The target is magnesium-dependent phosphatase 1 from Acanthoscelides obtectus.

Target sequence: METRLKLIAFDLDYTLWPFRLDTDVVAPFQKRSNGNIVDSKGTKLNCYHEVPGILKSLDEDGFILAIVSRIAKTKAARQLLEIIGWDSFFSFKEIYPGHKSLHFQRIKDQSKIDYHEMLFFDDEHLLTIL

Starting nanobody, numbered sequentially along the chain: EVQLQESGGGLVQAGGSLRLSCAASGRTRKILWYGWFRQAPGKEREFVAEISRFSDKTYYADSVKGRFTISRDNAKNTVYLQMNSLKPEDTAVYYCAALLSADSDEYYWGQGTQVTVSS

Structure prediction before any mutation:
């Protein structure tokens, strides 16, 4: 069997966006007519400018993309992904507290992609799931 | 974003065999599961079989276990349904299906191919 990556998973906080969703911003979010995304207090959300291009490139290369995140405000995180326009990139959005091993177990069970075929990015660096 | 086209349907006598094919195009590398469903006249569409795009894991409806085999060829973006020991109750329109997201119940569907089993 060929050993190659099939799925790339991303954390959210300090990986796809430069803040902690549970603590630094207040849902719900909205996109204003000028393109700015704000929280319910009017705080402008700044995202990493490289991320849209990275997600698009990986999607076009045929990787299954997933979110693996311990954020407790799951509905808010999903809303923000939708408003930014990233929701459709991800085949899995595992967003809830707990050990990330559960998140990856659910992805494996639902896709039958083995752990050694997964790669995980977070703010602490590249991690290959074996 | 995925298009599915079935072929291989037709008329066959009870006890006979048919092999259905389904060619996928578009964003085929994002497919998680291929499936076959069928719909007999006046009945709801029912699950027949499914296969993972990433492993050999398969599932079958009880009514077809041991008679039908789903398989795939990822290089050709094609899924197959080998139907053996056909019965008149297998008469239906057979639909190819693809699932791209675990968060959605939305399948992409083919146009369907008629299978008619005469006694």
């Amino acid at each position: 069997m060929e050993t190659r990556l099939k799925l790339i998973a991303f954390d959210l906080d300090y990986t796809l966006w430069p803040f902690r969703l549970d603590t630094d911003v207040v849902a719900p979010f909205q996109k204003r007519s000028n393109g700015n995304i704000v929280d319910s207090k009017g705080t402008k959300l700044n995202c990493y400018h490289e991320v849209p291009g990275i997600l698009k490139s990986l999607d076009e290369d045929g990787f299954i993309l997933a979110i693996v995140s311990r954020i407790a405000k799951t509905k808010a995180a999903r809303q923000l992904l939708e408003i930014i326009g990233w929701d459709s990139f991800f085949s899995f959005k595992e967003i809830y507290p707990g050990h990330k091993s559960l998140h990856f177990q659910r992805i494996k069970d639902q896709s039958k992609i083995d752990y050694h075929e997964m790669l995980f990015f977070d703010d602490e660096h590249l991690l290959t799931i074996l | 974003e995925v298009q599915l086209q079935e072929s291989g349907g037709g008329l066959v006598q009870a006890g006979g065999s048919l092999r259905l094919s389904c060619a996928a195009s578009g964003r085929t590398r994002k497919i998680l599961w291929y499936g076959w469903f069928r719909q007999a006249p006046g009945k709801e569409r029912e699950f027949v079989a499914e296969i993972s795009r990433f492993s050999d894991k398969t599932y079958y409806a009880d009514s077809v276990k041991g008679r039908f085999t789903i398989s795939r060829d990822n290089a050709k973006n094609t899924v197959y349904l080998q139907m053996n020991s056909l019965k008149p109750e297998d008469t239906a329109v057979y639909y190819c299906a693809a699932l791209l997201s675990a968060d959605s119940d939305e399948y992409y569907w083919g146009q369907g191919t008629q299978v008619t089993v005469s006694s």

All structures and binding effects described here are computed, and none has been measured.

## Mutant 1: K30V and F54T

The starting nanobody is the first template, the design each mutant is built on and compared with. Its CDR1 Lys30 forms a salt bridge with target Asp59 and a hydrogen bond to the Phe63 backbone, while CDR2 Phe54 lies against target Lys6, Ile64 and Ile113.

Replacing both is predicted to diminish binding, and no reliable pose emerges. Losing either the charge or the large nonpolar ring could be responsible.

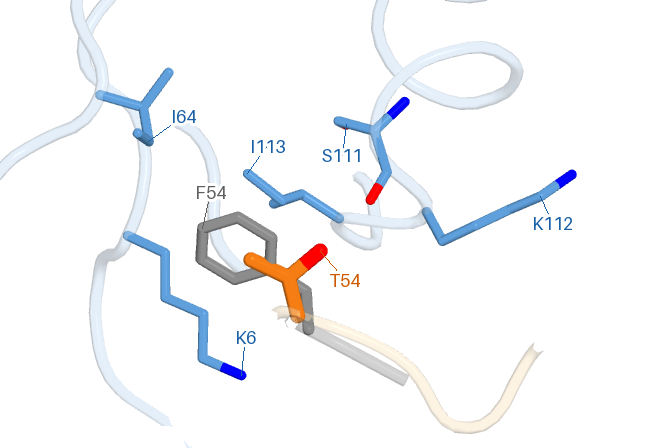
F54T overlaid on the template's pose near Lys6, Ile64 and Ile113, with the old side chain gray, the new one orange and target residues blue. Here and below, any dashes link polar atoms that lie close in one sampled model; the text goes by what most predictions agree on, which may be fewer bonds.

## Mutant 2: R29L and K57D

Arg29 in CDR1 rests on the target's loop residue Gly62, and Lys57 in CDR2 lies against target Lys112.

The modelled interaction gets stronger, and this becomes the template. Leu29 still covers Gly62, and Asp57 adds a salt bridge with Lys112, although binder Ser52 loses its hydrogen bond to the target's Ser111 backbone. Turning a like-charged pair into an opposite-charged one plausibly helps, but Leu29 may also contribute.

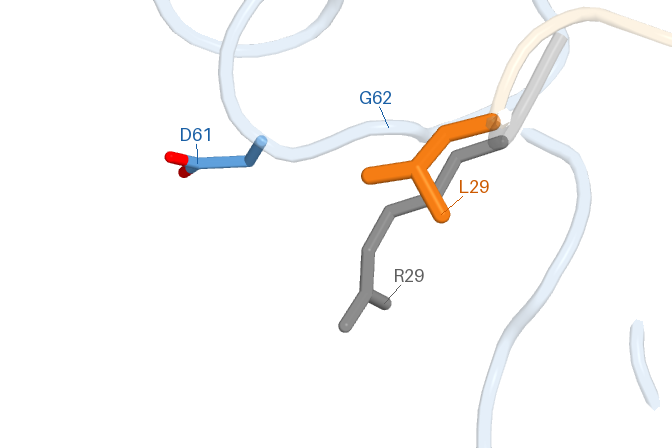
R29L beside target Asp61 and Gly62.

## Mutant 3: L32I and F54H

CDR1 Leu32 sits on the target's strand residues Ile64 and Phe92. Phe54 shares Ile64 and also reaches Lys6 and Ile113.

This is a far poorer predicted binder, with no dependable pose. Isoleucine branches closer to the backbone and histidine is more polar, so either could disturb this hydrophobic patch.

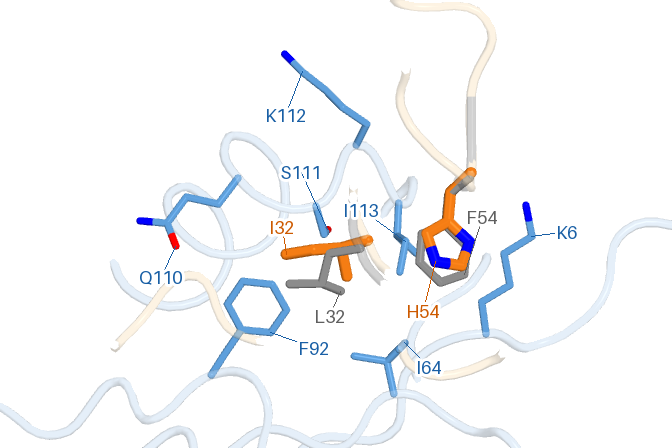
F54H and L32I with target Lys6, Ile64, Phe92 and Ile113.

## Mutant 4: R27N and K30I

Arg27 and Lys30, both in CDR1, form salt bridges with Asp59 on a target helix, and Lys30 also bonds to the Phe63 backbone.

The predicted effect is strongly negative, and the nanobody cannot be placed with confidence. The likely cost is leaving Asp59 without its positive partners.

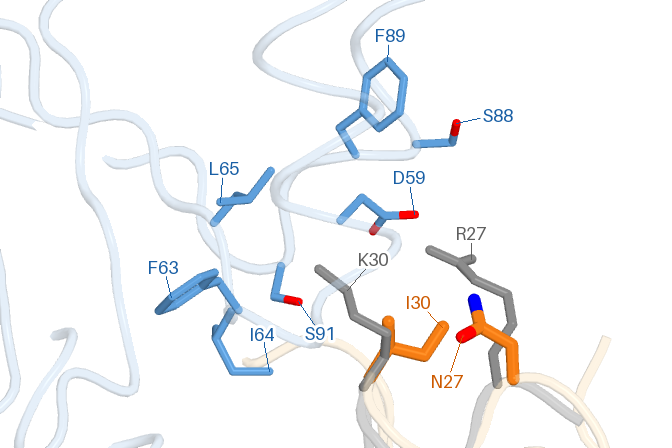
K30I and R27N overlaid on the template's pose near target Asp59 and Phe63.

## Mutant 5: S52A

In the template, CDR2 Ser52 touches target Lys112 but no longer hydrogen-bonds to Ser111.

Alanine is predicted to be beneficial and is carried forward. It keeps the Lys112 contact, so the gain may come from removing a hydroxyl that has no partner on the target and is costly to shield from water.

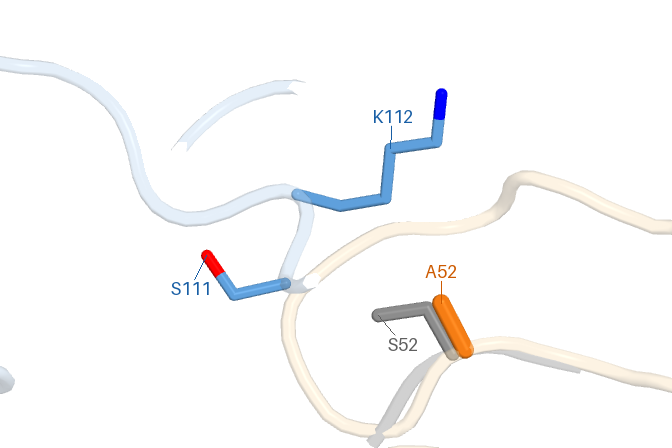
S52A next to target Ser111 and Lys112.

## Mutant 6: L32M and D103N

Leu32 covers target Ile64 and Phe92. Asp103 in CDR3 makes salt bridges with target Arg78 and Lys93, rests against Lys93 and bonds to its backbone, though the like-charged Glu94 is close.

The modelled interaction gets much weaker and the pose is uncertain. Asparagine keeps the shape of aspartate without its charge, a probable liability here, and the more flexible methionine may add to the loss.

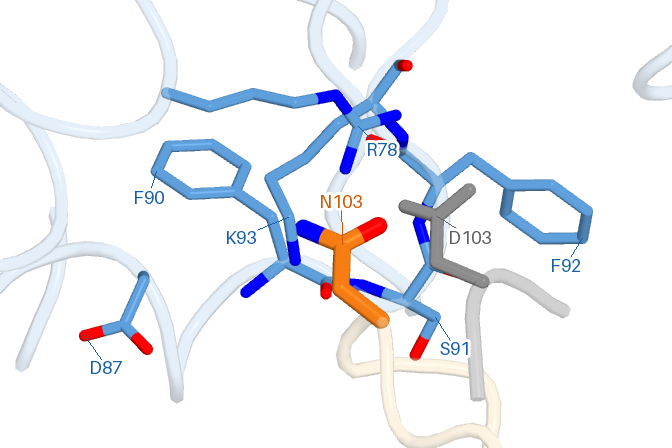
D103N overlaid on the template's pose near target Arg78 and Lys93.

## Mutant 7: L29F

The binder's Leu29, which lies over target Gly62, becomes an aromatic residue.

This is predicted to be deleterious. Phe29 reaches Asp59 as well as Gly62, but binder Leu32 loses contact with target Ile64. The bulkier ring may shift CDR1, trading useful hydrophobic packing for a less suitable contact.

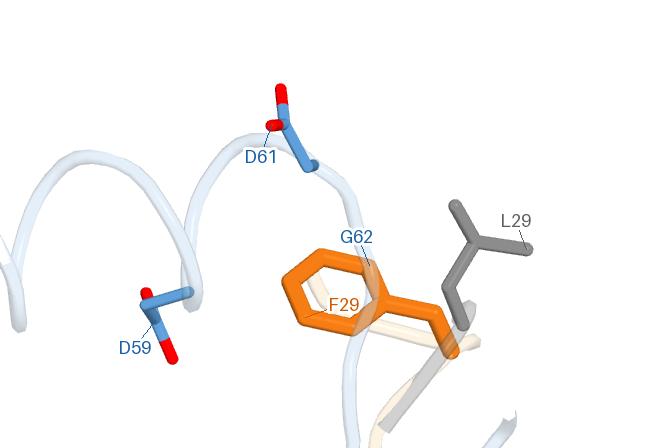
L29F with target Asp59, Asp61 and Gly62.

## Mutant 8: L32I and D57T

Leu32 contacts target Ile64 and Phe92, while Asp57 lies against target Lys112 and pairs with its charge.

The result is a poorer predicted binder. Ile32 keeps the same partners, and Thr57 still touches Lys112 but cannot form the salt bridge. That is the clearest loss, though a worse fit for isoleucine remains possible.

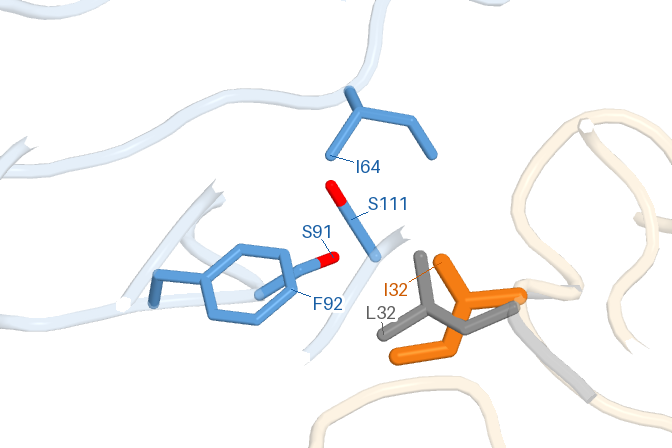
L32I against target Ile64 and Phe92.

## Mutant 9: A52G and S101R

Ala52 touches target Lys112, and Ser101 in CDR3 hydrogen-bonds to the backbone of target Ser91.

The pair is predicted to diminish binding sharply, leaving no trustworthy pose. Glycine removes a packing methyl and may loosen CDR2, while arginine brings bulk and positive charge near target Lys93. Their effects cannot be separated.

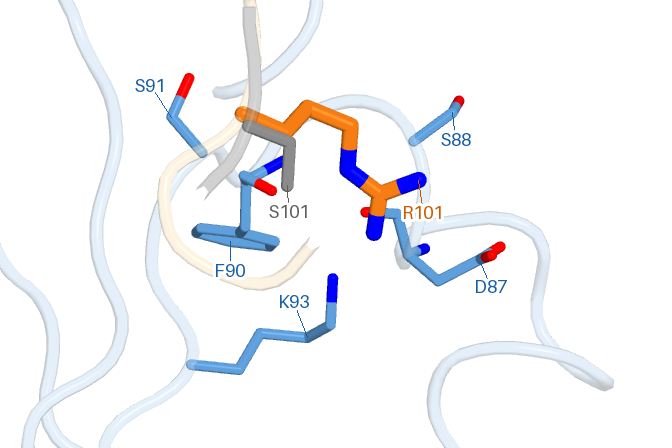
S101R overlaid on the template's pose near target Phe90, Ser91 and Lys93.

## Mutant 10: S101L and D103Q

Both mutations fall in CDR3, where Ser101 bonds to the target's Ser91 backbone and Asp103 engages Arg78 and Lys93.

The predicted effect is negative. Leu101 only grazes Phe90 and Ser91, and Gln103 trades the salt bridges for a hydrogen bond to Glu94. Binder Leu100 and Ala102 also lose their backbone hydrogen bonds to Ser91, suggesting that the loop has slipped.

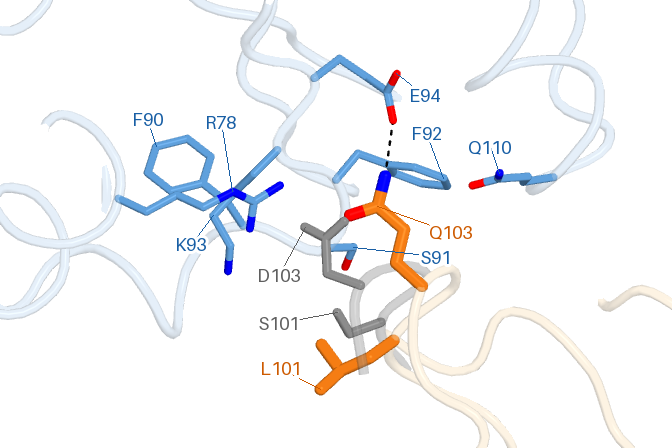
D103Q and S101L with target Arg78, Ser91, Lys93 and Glu94.

## Mutant 11: R27K and Y107K

Arg27 pairs with target Asp59, whereas CDR3 Tyr107 has no lasting contact with the target.

These mutations are predicted to boost binding, and both join the template. Lys27 preserves the salt bridge, Lys107 makes no stable contact, and binder Lys30 now also rests on target Gly62. CDR1 may sit more snugly, but the contacts do not show which mutation helps.

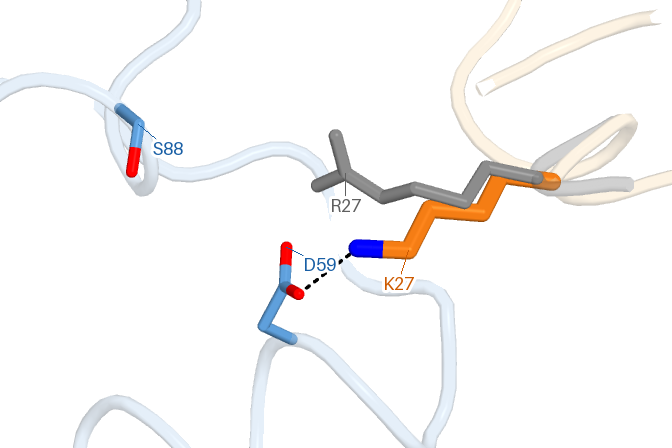
R27K near target Asp59 and Ser88.

## Mutant 12: Y59N and S101N

The binder's Tyr59, in CDR2, only brushes target Lys112. Ser101 has its hydrogen bond to the target's Ser91 backbone.

This is a better predicted binder and becomes the template. Asn59 has no persistent target contact, and Asn101 lightly touches Phe90, Ser91 and Lys93. Binder Asp103 exchanges its hydrogen bond to the Lys93 backbone for a backbone-to-backbone bond with Ser91. CDR3 may have settled more favorably, and the Ser101 hydroxyl appears dispensable.

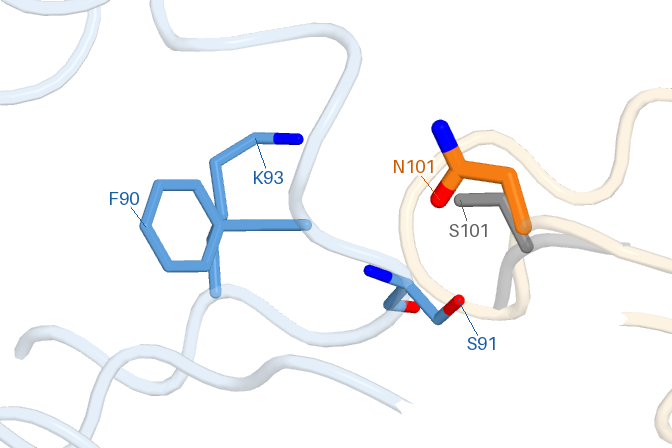
S101N beside target Phe90, Ser91 and Lys93.

## Mutant 13: K30Y and D57P

Lys30 engages target Asp59, Gly62 and the Phe63 backbone, and Asp57 pairs with target Lys112.

The change is predicted to be highly deleterious, and no convincing pose is found. Charge pairing is removed from both CDR1 and CDR2, which may be explanation enough, and proline could also distort its loop.

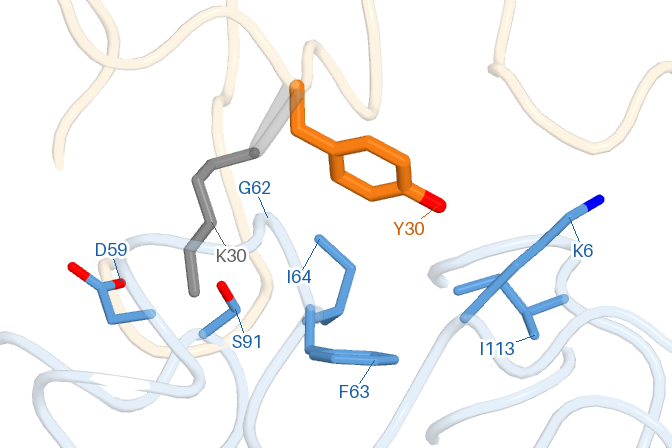
K30Y overlaid on the template's pose near target Asp59, Gly62 and Phe63.

## Mutant 14: D105G

Asp105 sits in CDR3 and makes no sustained contact with the target.

With glycine there, the modelled interaction gets stronger, so it stays in the template. Gly105 makes no steady contact either, but binder Lys30 gains packing against target Ile64. The effect is presumably indirect, perhaps through loop flexibility or the removed charge.

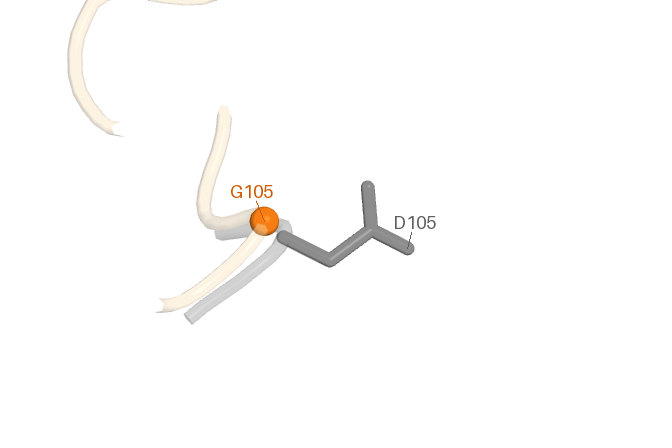
D105G, with no target residue close enough to be drawn.

## Mutant 15: F54L and D103A

Phe54 covers target Lys6, Ile64 and Ile113. Asp103 pairs with target Arg78 and Lys93 and bonds through its backbone to Ser91.

The predicted effect is large and negative. Leu54 keeps Lys6 and Ile113 and adds a backbone hydrogen bond to Lys6, but misses Ile64, while Ala103 merely skims Ser91. Binder Lys30 also stops packing against Gly62 and Ile64, and Asp57 loses its salt bridge. Weakening two anchors at once seems to loosen the whole interface.

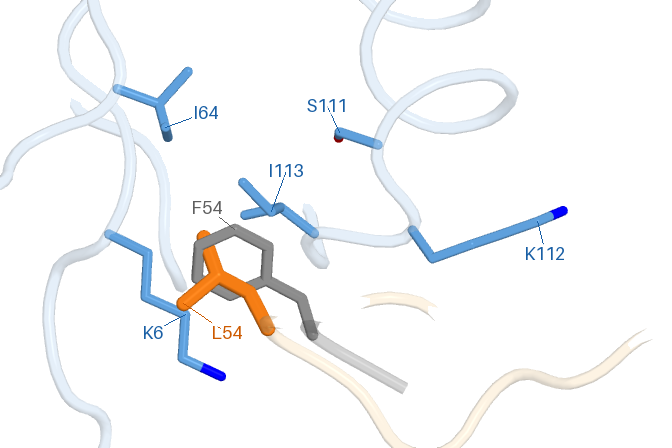
F54L with target Lys6, Ile64 and Ile113.

## Mutant 16: K27Y and F54W

Lys27 forms a salt bridge with target Asp59, and Phe54 lies across target Lys6, Ile64 and Ile113.

These larger aromatics are predicted to diminish binding. Tyr27 makes only glancing contact with Asp59 and Glu60. Trp54 retains Lys6 and Ile113 but loses Ile64, while binder Leu32 picks up target Ser111. The missing charge, the altered ring fit or both could be at fault.

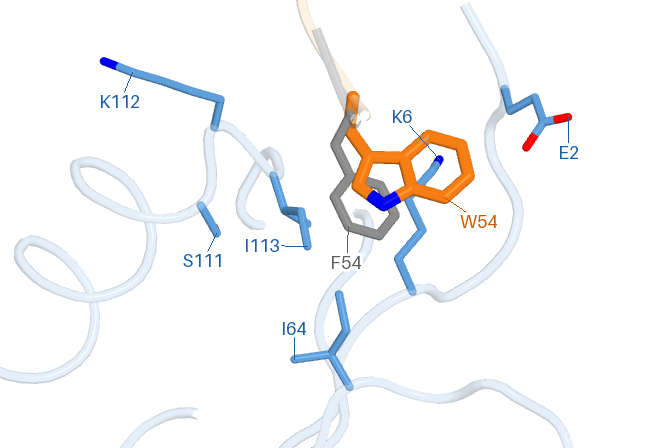
F54W with target Lys6, Ile64 and Ile113.

## Mutant 17: K30N

Lys30 now pairs with target Asp59, bonds to the Phe63 backbone and lies along Gly62 and Ile64.

Asparagine alone gives a poorer predicted binder. It just brushes Asp59, Phe63 and Ile64, without the salt bridge or hydrogen bond. The site probably needs lysine's reach and charge, consistent with the mutants carrying valine, isoleucine or tyrosine here.

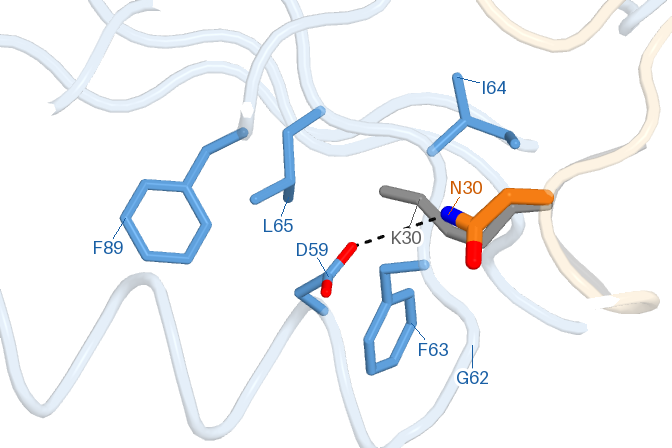
K30N near target Asp59, Gly62, Phe63 and Ile64.

## Mutant 18: L29S and D57Y

Leu29 rests on target Gly62, and Asp57 holds its salt bridge with target Lys112.

The modelled interaction gets weaker, so the template stands. Ser29 and Tyr57 touch the same partners, but the salt bridge is gone. As with Thr57, touching Lys112 seems a poor substitute for pairing with its charge, though serine's smaller surface may also matter.

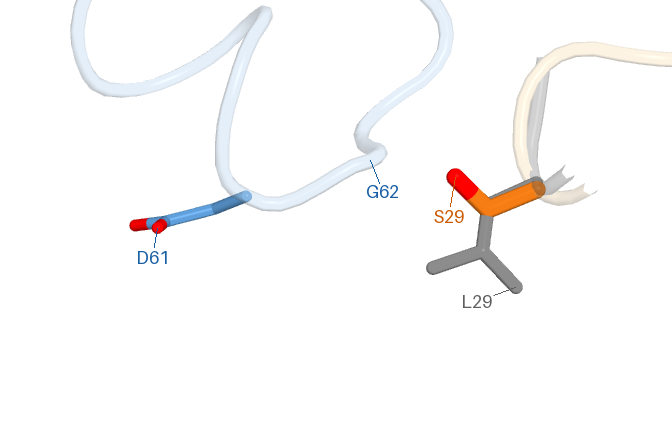
L29S beside target Asp61 and Gly62.

## What the predictions favor

The best design is mutant 14, carrying R27K, R29L, S52A, K57D, Y59N, S101N, D105G and Y107K. It is a far better predicted binder than the starting nanobody, with a confidently modelled interface.

Its sequence: EVQLQESGGGLVQAGGSLRLSCAASGKTLKILWYGWFRQAPGKEREFVAEIARFSDDTNYADSVKGRFTISRDNAKNTVYLQMNSLKPEDTAVYYCAALLNADSGEKYWGQGTQVTVSS

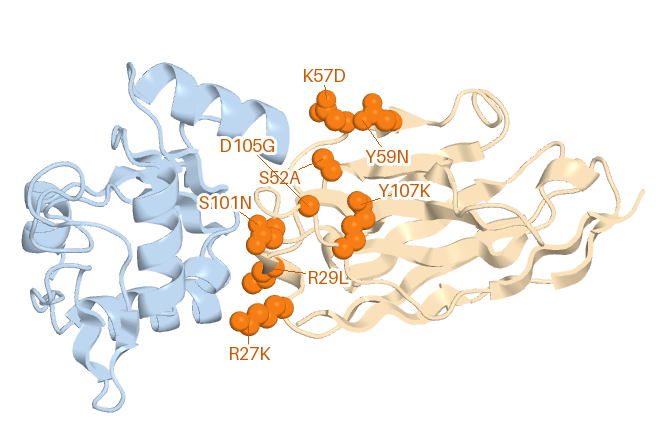
The final complex, with the target pale blue, the binder pale orange and side chains that differ from the start as orange spheres.

The predictions favor matching the target's charges: long, positive side chains at binder positions 27 and 30 for Asp59, aspartate at 57 for Lys112, and aspartate at 103 for Arg78 and Lys93. The support is most direct for Lys30, the only one of these mutated alone.

The target's hydrophobic patch of Ile64, Phe92 and Ile113 appears best served by binder Leu32 and Phe54, although alternatives were tried only in pairs. Leucine suits position 29, over target Gly62, and alanine suits 52, beside target Lys112. Binder Trp33, never varied, also contacts Lys112 and bonds to the Gln110 backbone. In CDR3, the backbone of Leu100, Ala102 and Asp103 bonds to target Ser91, an arrangement that accommodates asparagine at 101 and glycine at 105.

On these predictions, avoid neutralizing the salt bridges, placing a bulky ring at 29, or making substitutions that pull positions 32 and 54 away from target Ile64.